Changing a nanobody against a DUF5067 domain-containing protein

The target was the DUF5067 domain-containing protein of Furfurilactobacillus siliginis.

Target sequence: MTVALLVTVVILTGCGQQNNSSHQHKAVPKQTQPQSVTFTKQTLKTTQGTIKLGTPRLVASALPNRQQFLIPYTFHNTSKKQLVPDDTWTKYISATQAGQSLTTGSLSITGGNSDTDNDAINDSVSPVDAGQTKTVGAMYKVNPTAGPVTLIVKAHQKIIGKLPLPLPAN

Starting nanobody, numbered sequentially rather than by an antibody scheme: QVQLVESGGALVQPGGSLRLSCAASGFGMGVIHERWYRQAPGKEREWVAGMKNNLNEFSYEDSVKGRFTISRDDARNTVYLQMNSLKPEDTAVYYCNVKNSEYYWGQGTQVTVSS

A model of the two together, with the target as the first chain:
Amino acid sequence: MTVALLVTVVILTGCGQQNNSSHQHKAVPKQTQPQSVTFTKQTLKTTQGTIKLGTPRLVASALPNRQQFLIPYTFHNTSKKQLVPDDTWTKYISATQAGQSLTTGSLSITGGNSDTDNDAINDSVSPVDAGQTKTVGAMYKVNPTAGPVTLIVKAHQKIIGKLPLPLPAN
Amino acid sequence: QVQLVESGGALVQPGGSLRLSCAASGFGMGVIHERWYRQAPGKEREWVAGMKNNLNEFSYEDSVKGRFTISRDDARNTVYLQMNSLKPEDTAVYYCNVKNSEYYWGQGTQVTVSS
Repeated sequence: MTVALLVTVVILTGCGQQNNSSHQHKAVPKQTQPQSVTFTKQTLKTTQGTIKLGTPRLVASALPNRQQFLIPYTFHNTSKKQLVPDDTWTKYISATQAGQSLTTGSLSITGGNSDTDNDAINDSVSPVDAGQTKTVGAMYKVNPTAGPVTLIVKAHQKIIGKLPLPLPAN
Repeated sequence: QVQLVESGGALVQPGGSLRLSCAASGFGMGVIHERWYRQAPGKEREWVAGMKNNLNEFSYEDSVKGRFTISRDDARNTVYLQMNSLKPEDTAVYYCNVKNSEYYWGQGTQVTVSS
């Protein structure tokens, strides 16, 4: 009984050569051009990495009587080189609250944050190897009474997503 | 007014060494994440090395591991990047970056590695 099947998946690379000059001024092999950046279901897919948002929480600030909005996320490095998750985050994502841009938060030096939260923020500025996934976090200064935080996702100077995130239970 | 000023960029031969400095004014450097980035002409800026606040932990991009060392001098509010065994591929403008409650960037210092 013979299913004679050597399915060699031939990857076509024919789009790299232009017809006019035979100049191949870009020798980069071109497969199908992948979709560059999408944001759906709280997942940002880029050409180099995928960010999947987790459940936000309020955490202690280094400033007294202030809270910060921590947004955990997984970062999956789909590229062939080391990447720093925070570089991908800040390239595509910003945050607003009540129409005002939010600034990033920082870890409390005096404590009050869990080891998990501290690790998430610290790991967000460390490299993730090719093909690996790491759970990390982004953090913003917020006004705890000014309503939800809205993430603005932009690619190629266009908004491709807006995601309102409610402040956690009061 | 927070300001970061890089210095120490120069023309060096392959195999040479160079130390970059990033002097801070307006706040201390050792409280938060200190990082070095570089940008070659026509390319995106890329991360090179980082030092995590309060943990004395250091990380390096793979191509510079073992050749580059980030350090700091708290008394001078200065972060350093010691670069050894330099290669032509290391030619770039080098930027320091500090993340405190906001992101701060210096104006850059040119490193050129050429025979």

All structures and effects on binding described here were computed, and none was measured.

Round 1 made the change K52Y in CDR2 of the starting nanobody, the first baseline, and the calculation disfavored it. Lys52 had rested against the target's Asn122, formed a salt bridge with Asp123 and hydrogen-bonded to Ser126. Tyrosine is rigid and uncharged, so it could not have kept the salt bridge, but the variant gave no reliable pose from which to read a cause.

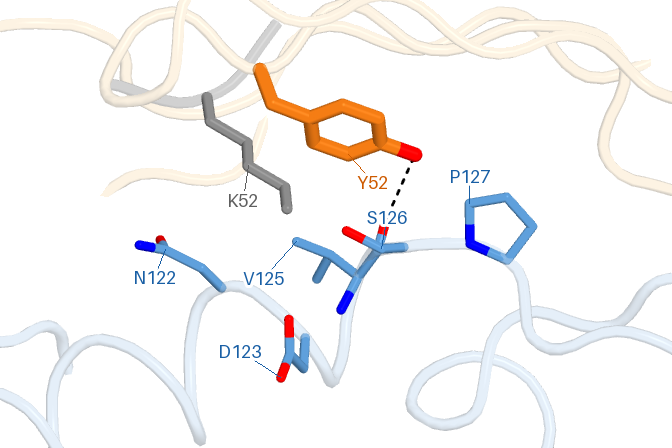
K52Y near the target's Asn122, Asp123 and Ser126, with the old side chain gray, the new one orange and target residues blue. Dashes in these pictures mark polar contacts in a single prediction; the text goes by what most predictions agree on, which may be fewer bonds.

In round 2, Y103H in CDR3 gave what was expected to be a weaker binder. Tyr103 had hydrogen-bonded to the target's Asp86 and packed against Asp86, Thr90 and Thr104. Histidine's shorter reach may have made it hard to do both jobs, although this complex could not be modelled with confidence either.

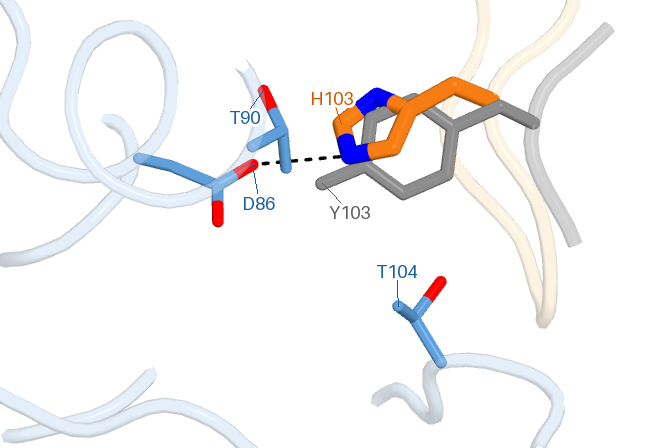
Y103H with the target's Asp86, Thr90 and Thr104.

Round 3 tried E102G, also in CDR3, and the calculation strongly favored it. Glu102 had packed against the target's Thr103, whereas glycine only grazed Thr104. The gains lay elsewhere. The nanobody's Ser101 traded a backbone hydrogen bond to the target's Thr104 for bonding to Ser106. In CDR1, Val31 formed a backbone-to-backbone hydrogen bond with the target's Leu107, and Met29 settled against Ala62. Glycine's small size and flexibility probably let both CDRs fit better along this target loop. E102G entered the baseline.

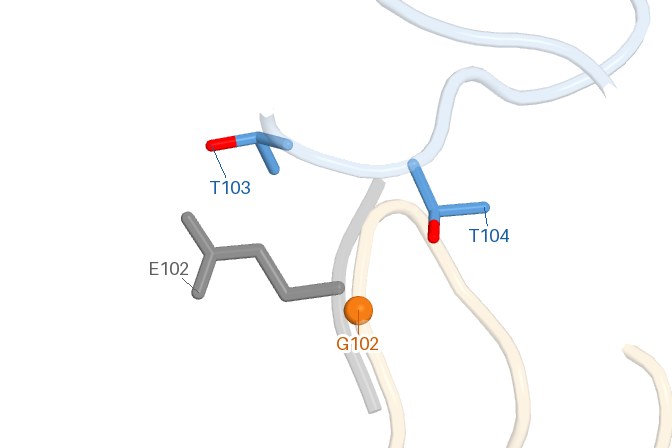
E102G beside the target's Thr103 and Thr104.

With H33N in CDR1, round 4 produced a design expected to bind much more weakly. His33 had hydrogen-bonded to Asn122 and packed on Val125, both in a target helix. Asparagine kept only the packing, and the pose shifted. The nanobody also lost the contacts of Met29 and Leu55 and the backbone bond from Val31 to the target's Leu107. Asparagine can form hydrogen bonds, but it apparently lacked the reach or shape to replace the ring here.

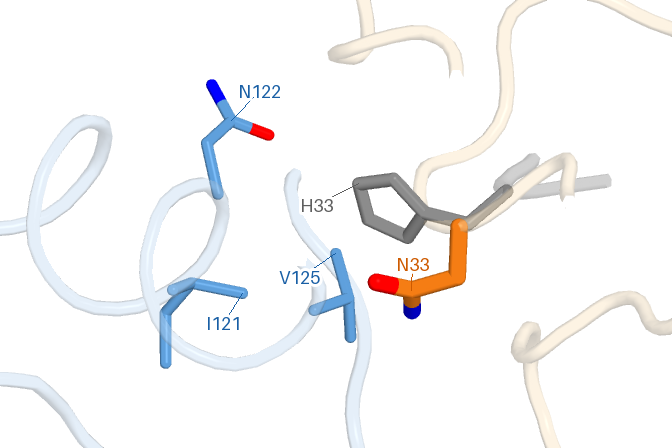
H33N with the target's Ile121, Asn122 and Val125.

Round 5 introduced Y103S, which was heavily disfavored by the calculation. Tyrosine's hydrogen bond to the target's Asp86 and its broad packing gave way to a faint touch on Thr104. The nanobody's Gly102 gained a backbone hydrogen bond to that threonine, while Met29 lost its packing. Serine retained a hydroxyl, but presumably could neither carry it far enough nor cover the surface that the ring had covered.

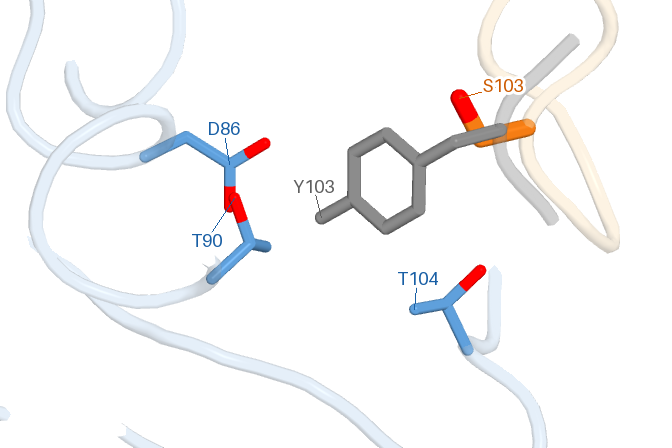
Y103S with the target's Asp86, Thr90 and Thr104.

The change in round 6 was N54L in CDR2, and a much weaker binder was expected. Asn54 had only brushed the target's Asn122, and leucine only brushed Ile109. The neighboring Leu55 of the nanobody stopped packing on the target's Asn122. Such small differences do not explain so large a penalty. Asparagine often supports tight turns, so the shape of CDR2 may have suffered.

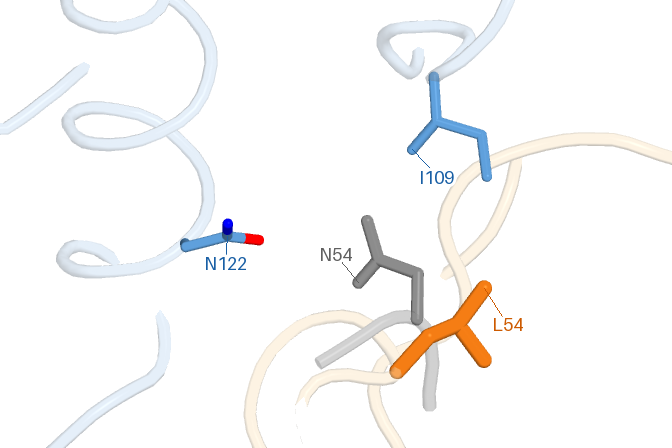
N54L with the target's Ile109 and Asn122.

Round 7 tested G102N, and the calculation disfavored it by a wide margin. Asparagine made only glancing contact with the target's Thr103 and Thr104, little more than glycine had. Meanwhile, the nanobody lost the Ser101 hydrogen bond to the target's Ser106 and the Met29 packing on Ala62. Both had arrived with E102G, suggesting that a side chain here disturbed the fit of other residues.

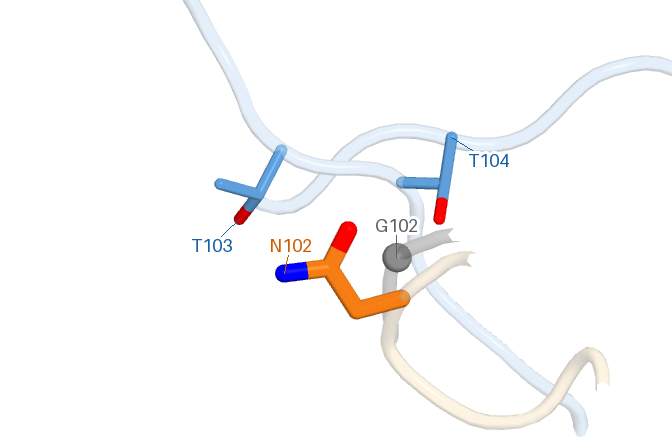
G102N beside the target's Thr103 and Thr104.

For G30E, the CDR1 change of round 8, predicted binding was essentially unchanged. Gly30 had lightly touched the target's Ala62, Ser106, Leu107 and Ile109, while glutamate packed on Ser106 and hydrogen-bonded to it. New hydrogen bonds also linked the nanobody's Met29, Asn100 and Ser101 to the target's Ile109, Thr104 and Lys141, respectively. However, the nanobody's Met29 and Leu55 lost their packing, and Lys52 lost its bond to the target's Ser126. Gains and losses seemed to cancel, and the baseline kept Gly30.

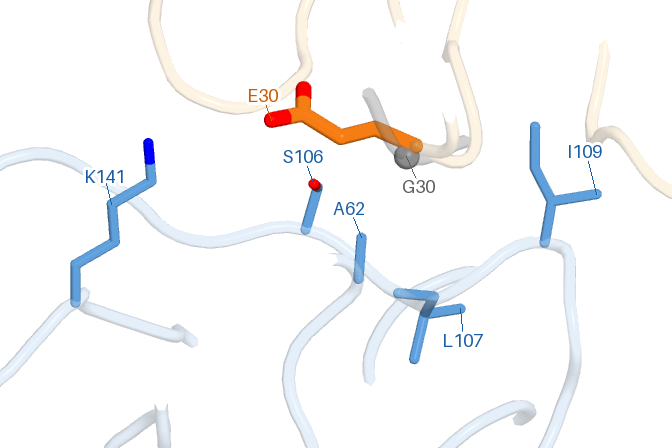
G30E with the target's Ala62, Ser106, Leu107, Ile109 and Lys141.

In round 9, S101K in CDR3 was expected to weaken binding greatly. Ser101 had hydrogen-bonded to the target's Ser106 through both backbone and side chain. No dependable pose emerged for the variant, leaving the cause uncertain. A long, positive side chain may have been crowded against the loop or repelled by the target's nearby Lys141.

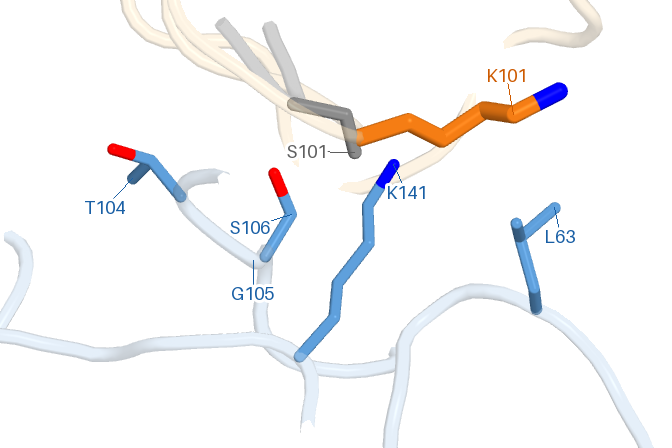
S101K near the target's Thr104, Gly105, Ser106 and Lys141.

Round 10 brought G102A, which the calculation disfavored. Like glycine, alanine scarcely touched the target's Thr104, yet the nanobody's Ser101 again lost a hydrogen bond to the target's Ser106, and Met29 left Ala62. Even a methyl group carried a cost, though a smaller one than asparagine. Together with the original glutamate, these variants suggested that position 102 needed the clearance or backbone freedom of glycine.

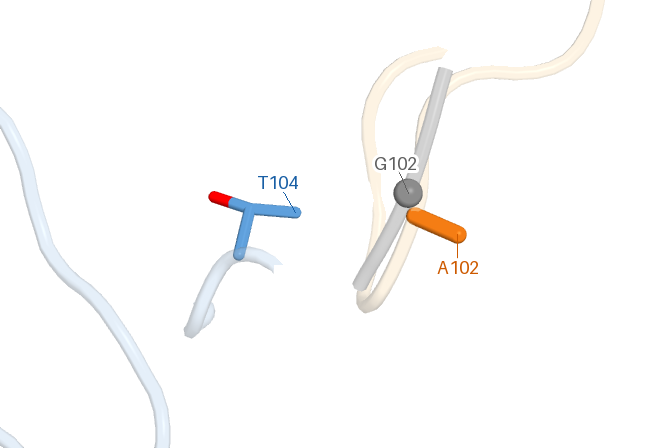
G102A beside the target's Thr104.

Round 11 made R35V in CDR1, and the result was expected to be a far weaker binder. In the baseline, Arg35 formed a salt bridge with the target's Asp86 and packed on Val125. Valine has neither the charge nor the length to pair with that aspartate. This was a plausible cause, but the variant's placement was too uncertain to confirm it.

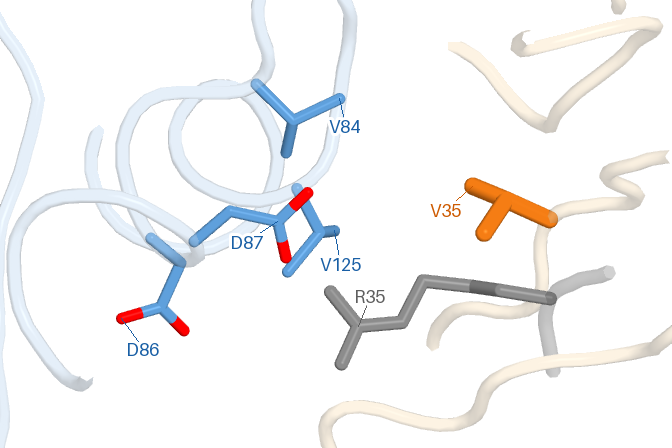
R35V with the target's Val84, Asp86, Asp87 and Val125.

S101D, in round 12, was favored by the calculation. Where serine had used its backbone and side chain to bond to the target's Ser106, aspartate hydrogen-bonded to both the backbone and side chain of that residue. A short carboxylate is a good acceptor for such groups. Its charge may also have suited the target's Lys141, in keeping with the lysine result, although no salt bridge appeared in this pose. The nanobody's Met29 lost its packing on the target's Ala62, so that contact seemed dispensable. S101D joined E102G in the baseline.

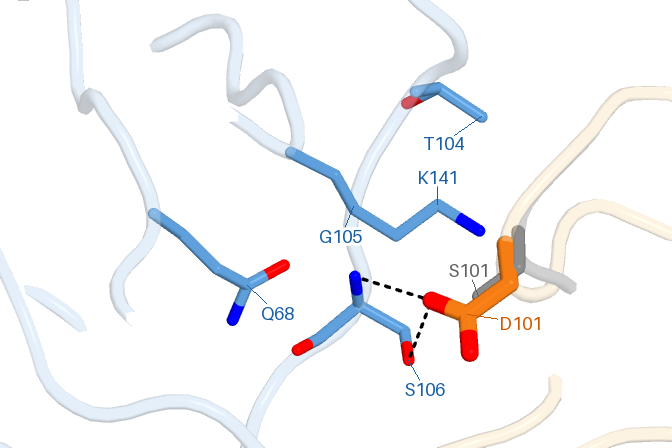
S101D with the target's Gln68, Thr104, Gly105, Ser106 and Lys141.

Round 13 applied Y103H to this new baseline, and weaker binding was expected. Histidine only skimmed the target's Asp86, Thr90 and Thr104, without tyrosine's hydrogen bond. The nanobody's Lys99 gained packing on the target's Thr104, and Asp101 exchanged its bonds to the target's Ser106 for a backbone bond to Lys141. Histidine cost less than serine had on the previous baseline, hinting that a smaller ring filled part of tyrosine's role.

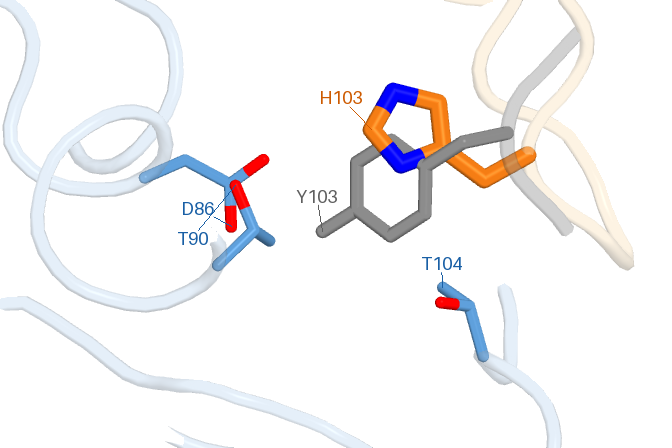
Y103H with the target's Asp86, Thr90 and Thr104.

When round 14 returned to H33N, the calculation strongly disfavored it. As before, asparagine stayed against the target's Val125 but lacked histidine's hydrogen bond to Asn122. The nanobody's Asp101 also let go of the target's Ser106. Salt bridges from the nanobody's Lys52 and Asp101 to the target's Asp123 and Lys141, respectively, did not compensate. The bond to Asn122 was lost in both baselines, making it a likely reason for the value of His33.

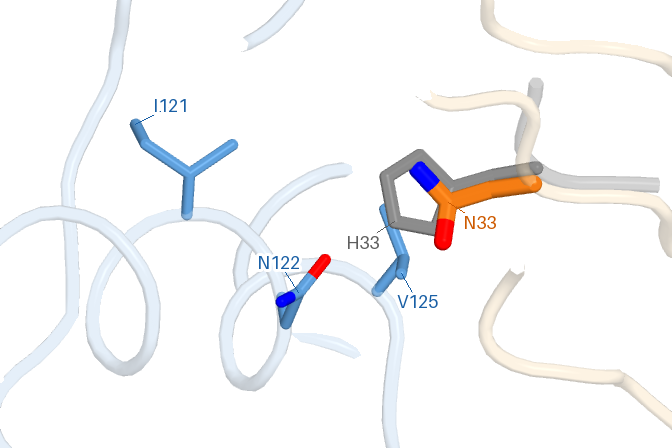
H33N with the target's Ile121, Asn122 and Val125.

Round 15 tried K99F in CDR3, giving a design expected to bind much more weakly. Lys99 had formed a salt bridge with the target's Asp86, while phenylalanine packed on Thr104, Ile121 and Val125 instead. The nanobody's Arg35 lost its own bridge to that aspartate, and Val31 lost its backbone bond and packing with the target's Leu107. Added contacts from the nanobody's His33 and Lys52 did not make up the difference. Hydrophobic packing appeared to be a poor trade for leaving Asp86 without its positive partners.

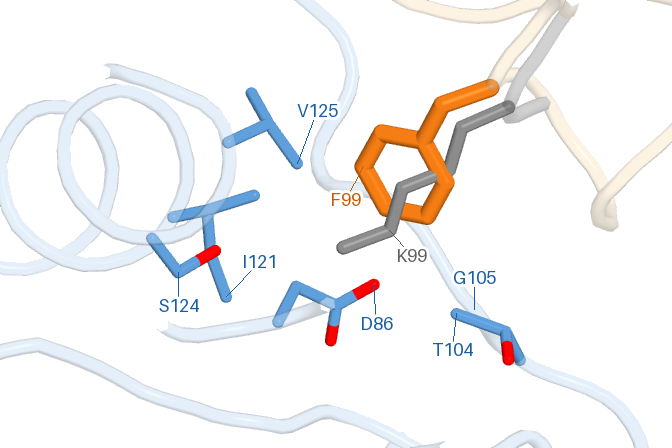
K99F with the target's Asp86, Thr104, Ile121 and Val125.

In round 16, K52Y was tried on the current baseline and was heavily disfavored by the calculation. Here Lys52 made only slight contact with the target's Ser126. Tyrosine packed on Asn122 and Val125 and hydrogen-bonded to Ser126 and the backbone of Asn122, so the local contacts do not explain the outcome. The cost may have lain in CDR3, where the nanobody's Asp101 gave up the target's Ser106 for a salt bridge with Lys141.

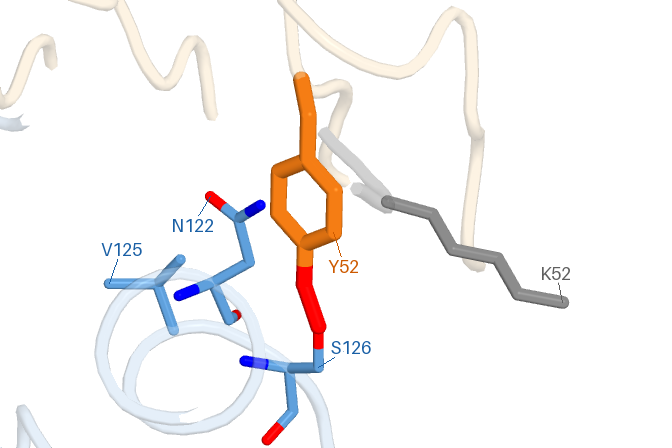
K52Y with the target's Asn122, Val125 and Ser126, the old nanobody overlaid on the new pose.

Round 17 made R35I, and a much weaker binder was expected. Arginine's salt bridge to the target's Asp86 disappeared, and isoleucine hardly reached Val125. The pose moved, pulling the nanobody's Ser59 off the target's Pro127, while Lys52 gained a bridge to Asp123. As with valine, a branched hydrophobic residue seemed unable to stand in for a long, positive one.

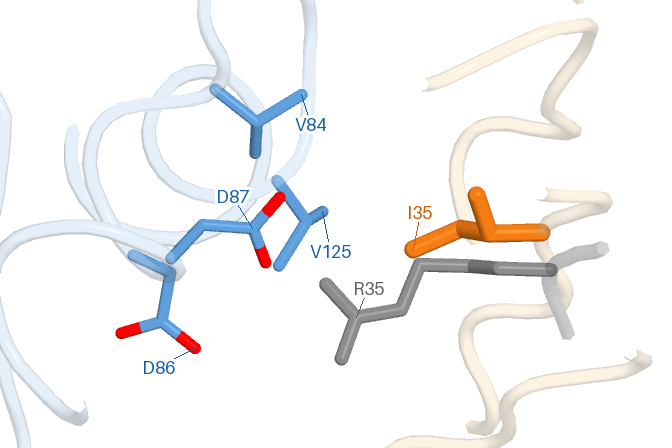
R35I with the target's Val84, Asp86, Asp87 and Val125.

The best design overall carried E102G and S101D. It had a confidently modelled interface and was expected to be a much stronger binder than the starting nanobody.

Final sequence: QVQLVESGGALVQPGGSLRLSCAASGFGMGVIHERWYRQAPGKEREWVAGMKNNLNEFSYEDSVKGRFTISRDDARNTVYLQMNSLKPEDTAVYYCNVKNDGYYWGQGTQVTVSS

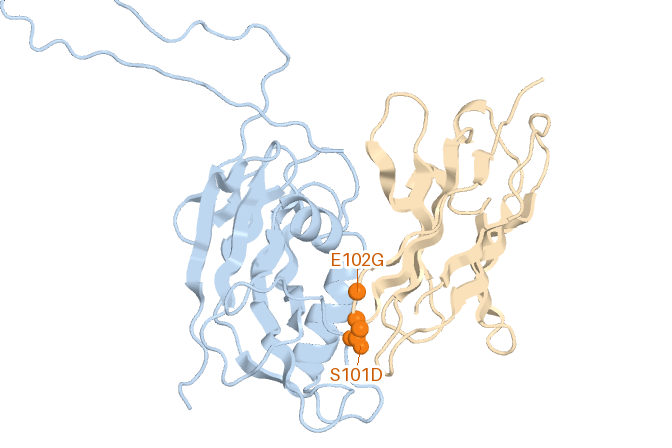
The final complex, with the target pale blue, the nanobody pale orange and the side chains that differ from the start shown as orange spheres.

Taken together, the predictions favored a binder that surrounded the target's Asp86 with suitable partners: long, positive side chains at Arg35 and Lys99, and the hydroxyl of Tyr103, whose ring also covered the target's Thr90 and Thr104. They favored His33 for its hydrogen bond to the target's Asn122 and packing on Val125. Along the target loop from Thr104 to Ile109, they favored glycine at binder position 102 and a short hydrogen-bonding residue at 101, with aspartate the best of those tried. In that arrangement, the nanobody's Val31 bonded to the backbone of the target's Leu107 and packed on Leu107 and Ile109.

Other modelled contacts completed the interface but were never tested by a change. The nanobody's Tyr37 hydrogen-bonded to the target's Asp87, Trp47 lay on Val84 and Pro127, Ser59 on Pro127, and Asp62 on Gln82. Its Glu44 and Glu46 formed salt bridges with the target's Lys91 and Lys81, respectively.

The predictions argued against hydrophobic replacements at binder positions 35 and 99, smaller residues at 33 and 103, lysine at 101, and each side chain tried at 102. They also disfavored tyrosine at 52 and leucine at 54, for less clear reasons, and were indifferent to glutamate at 30. Added contacts were no guarantee of stronger predicted binding, particularly when they came at the expense of those to the target's Asp86, Asn122 or the loop around Ser106.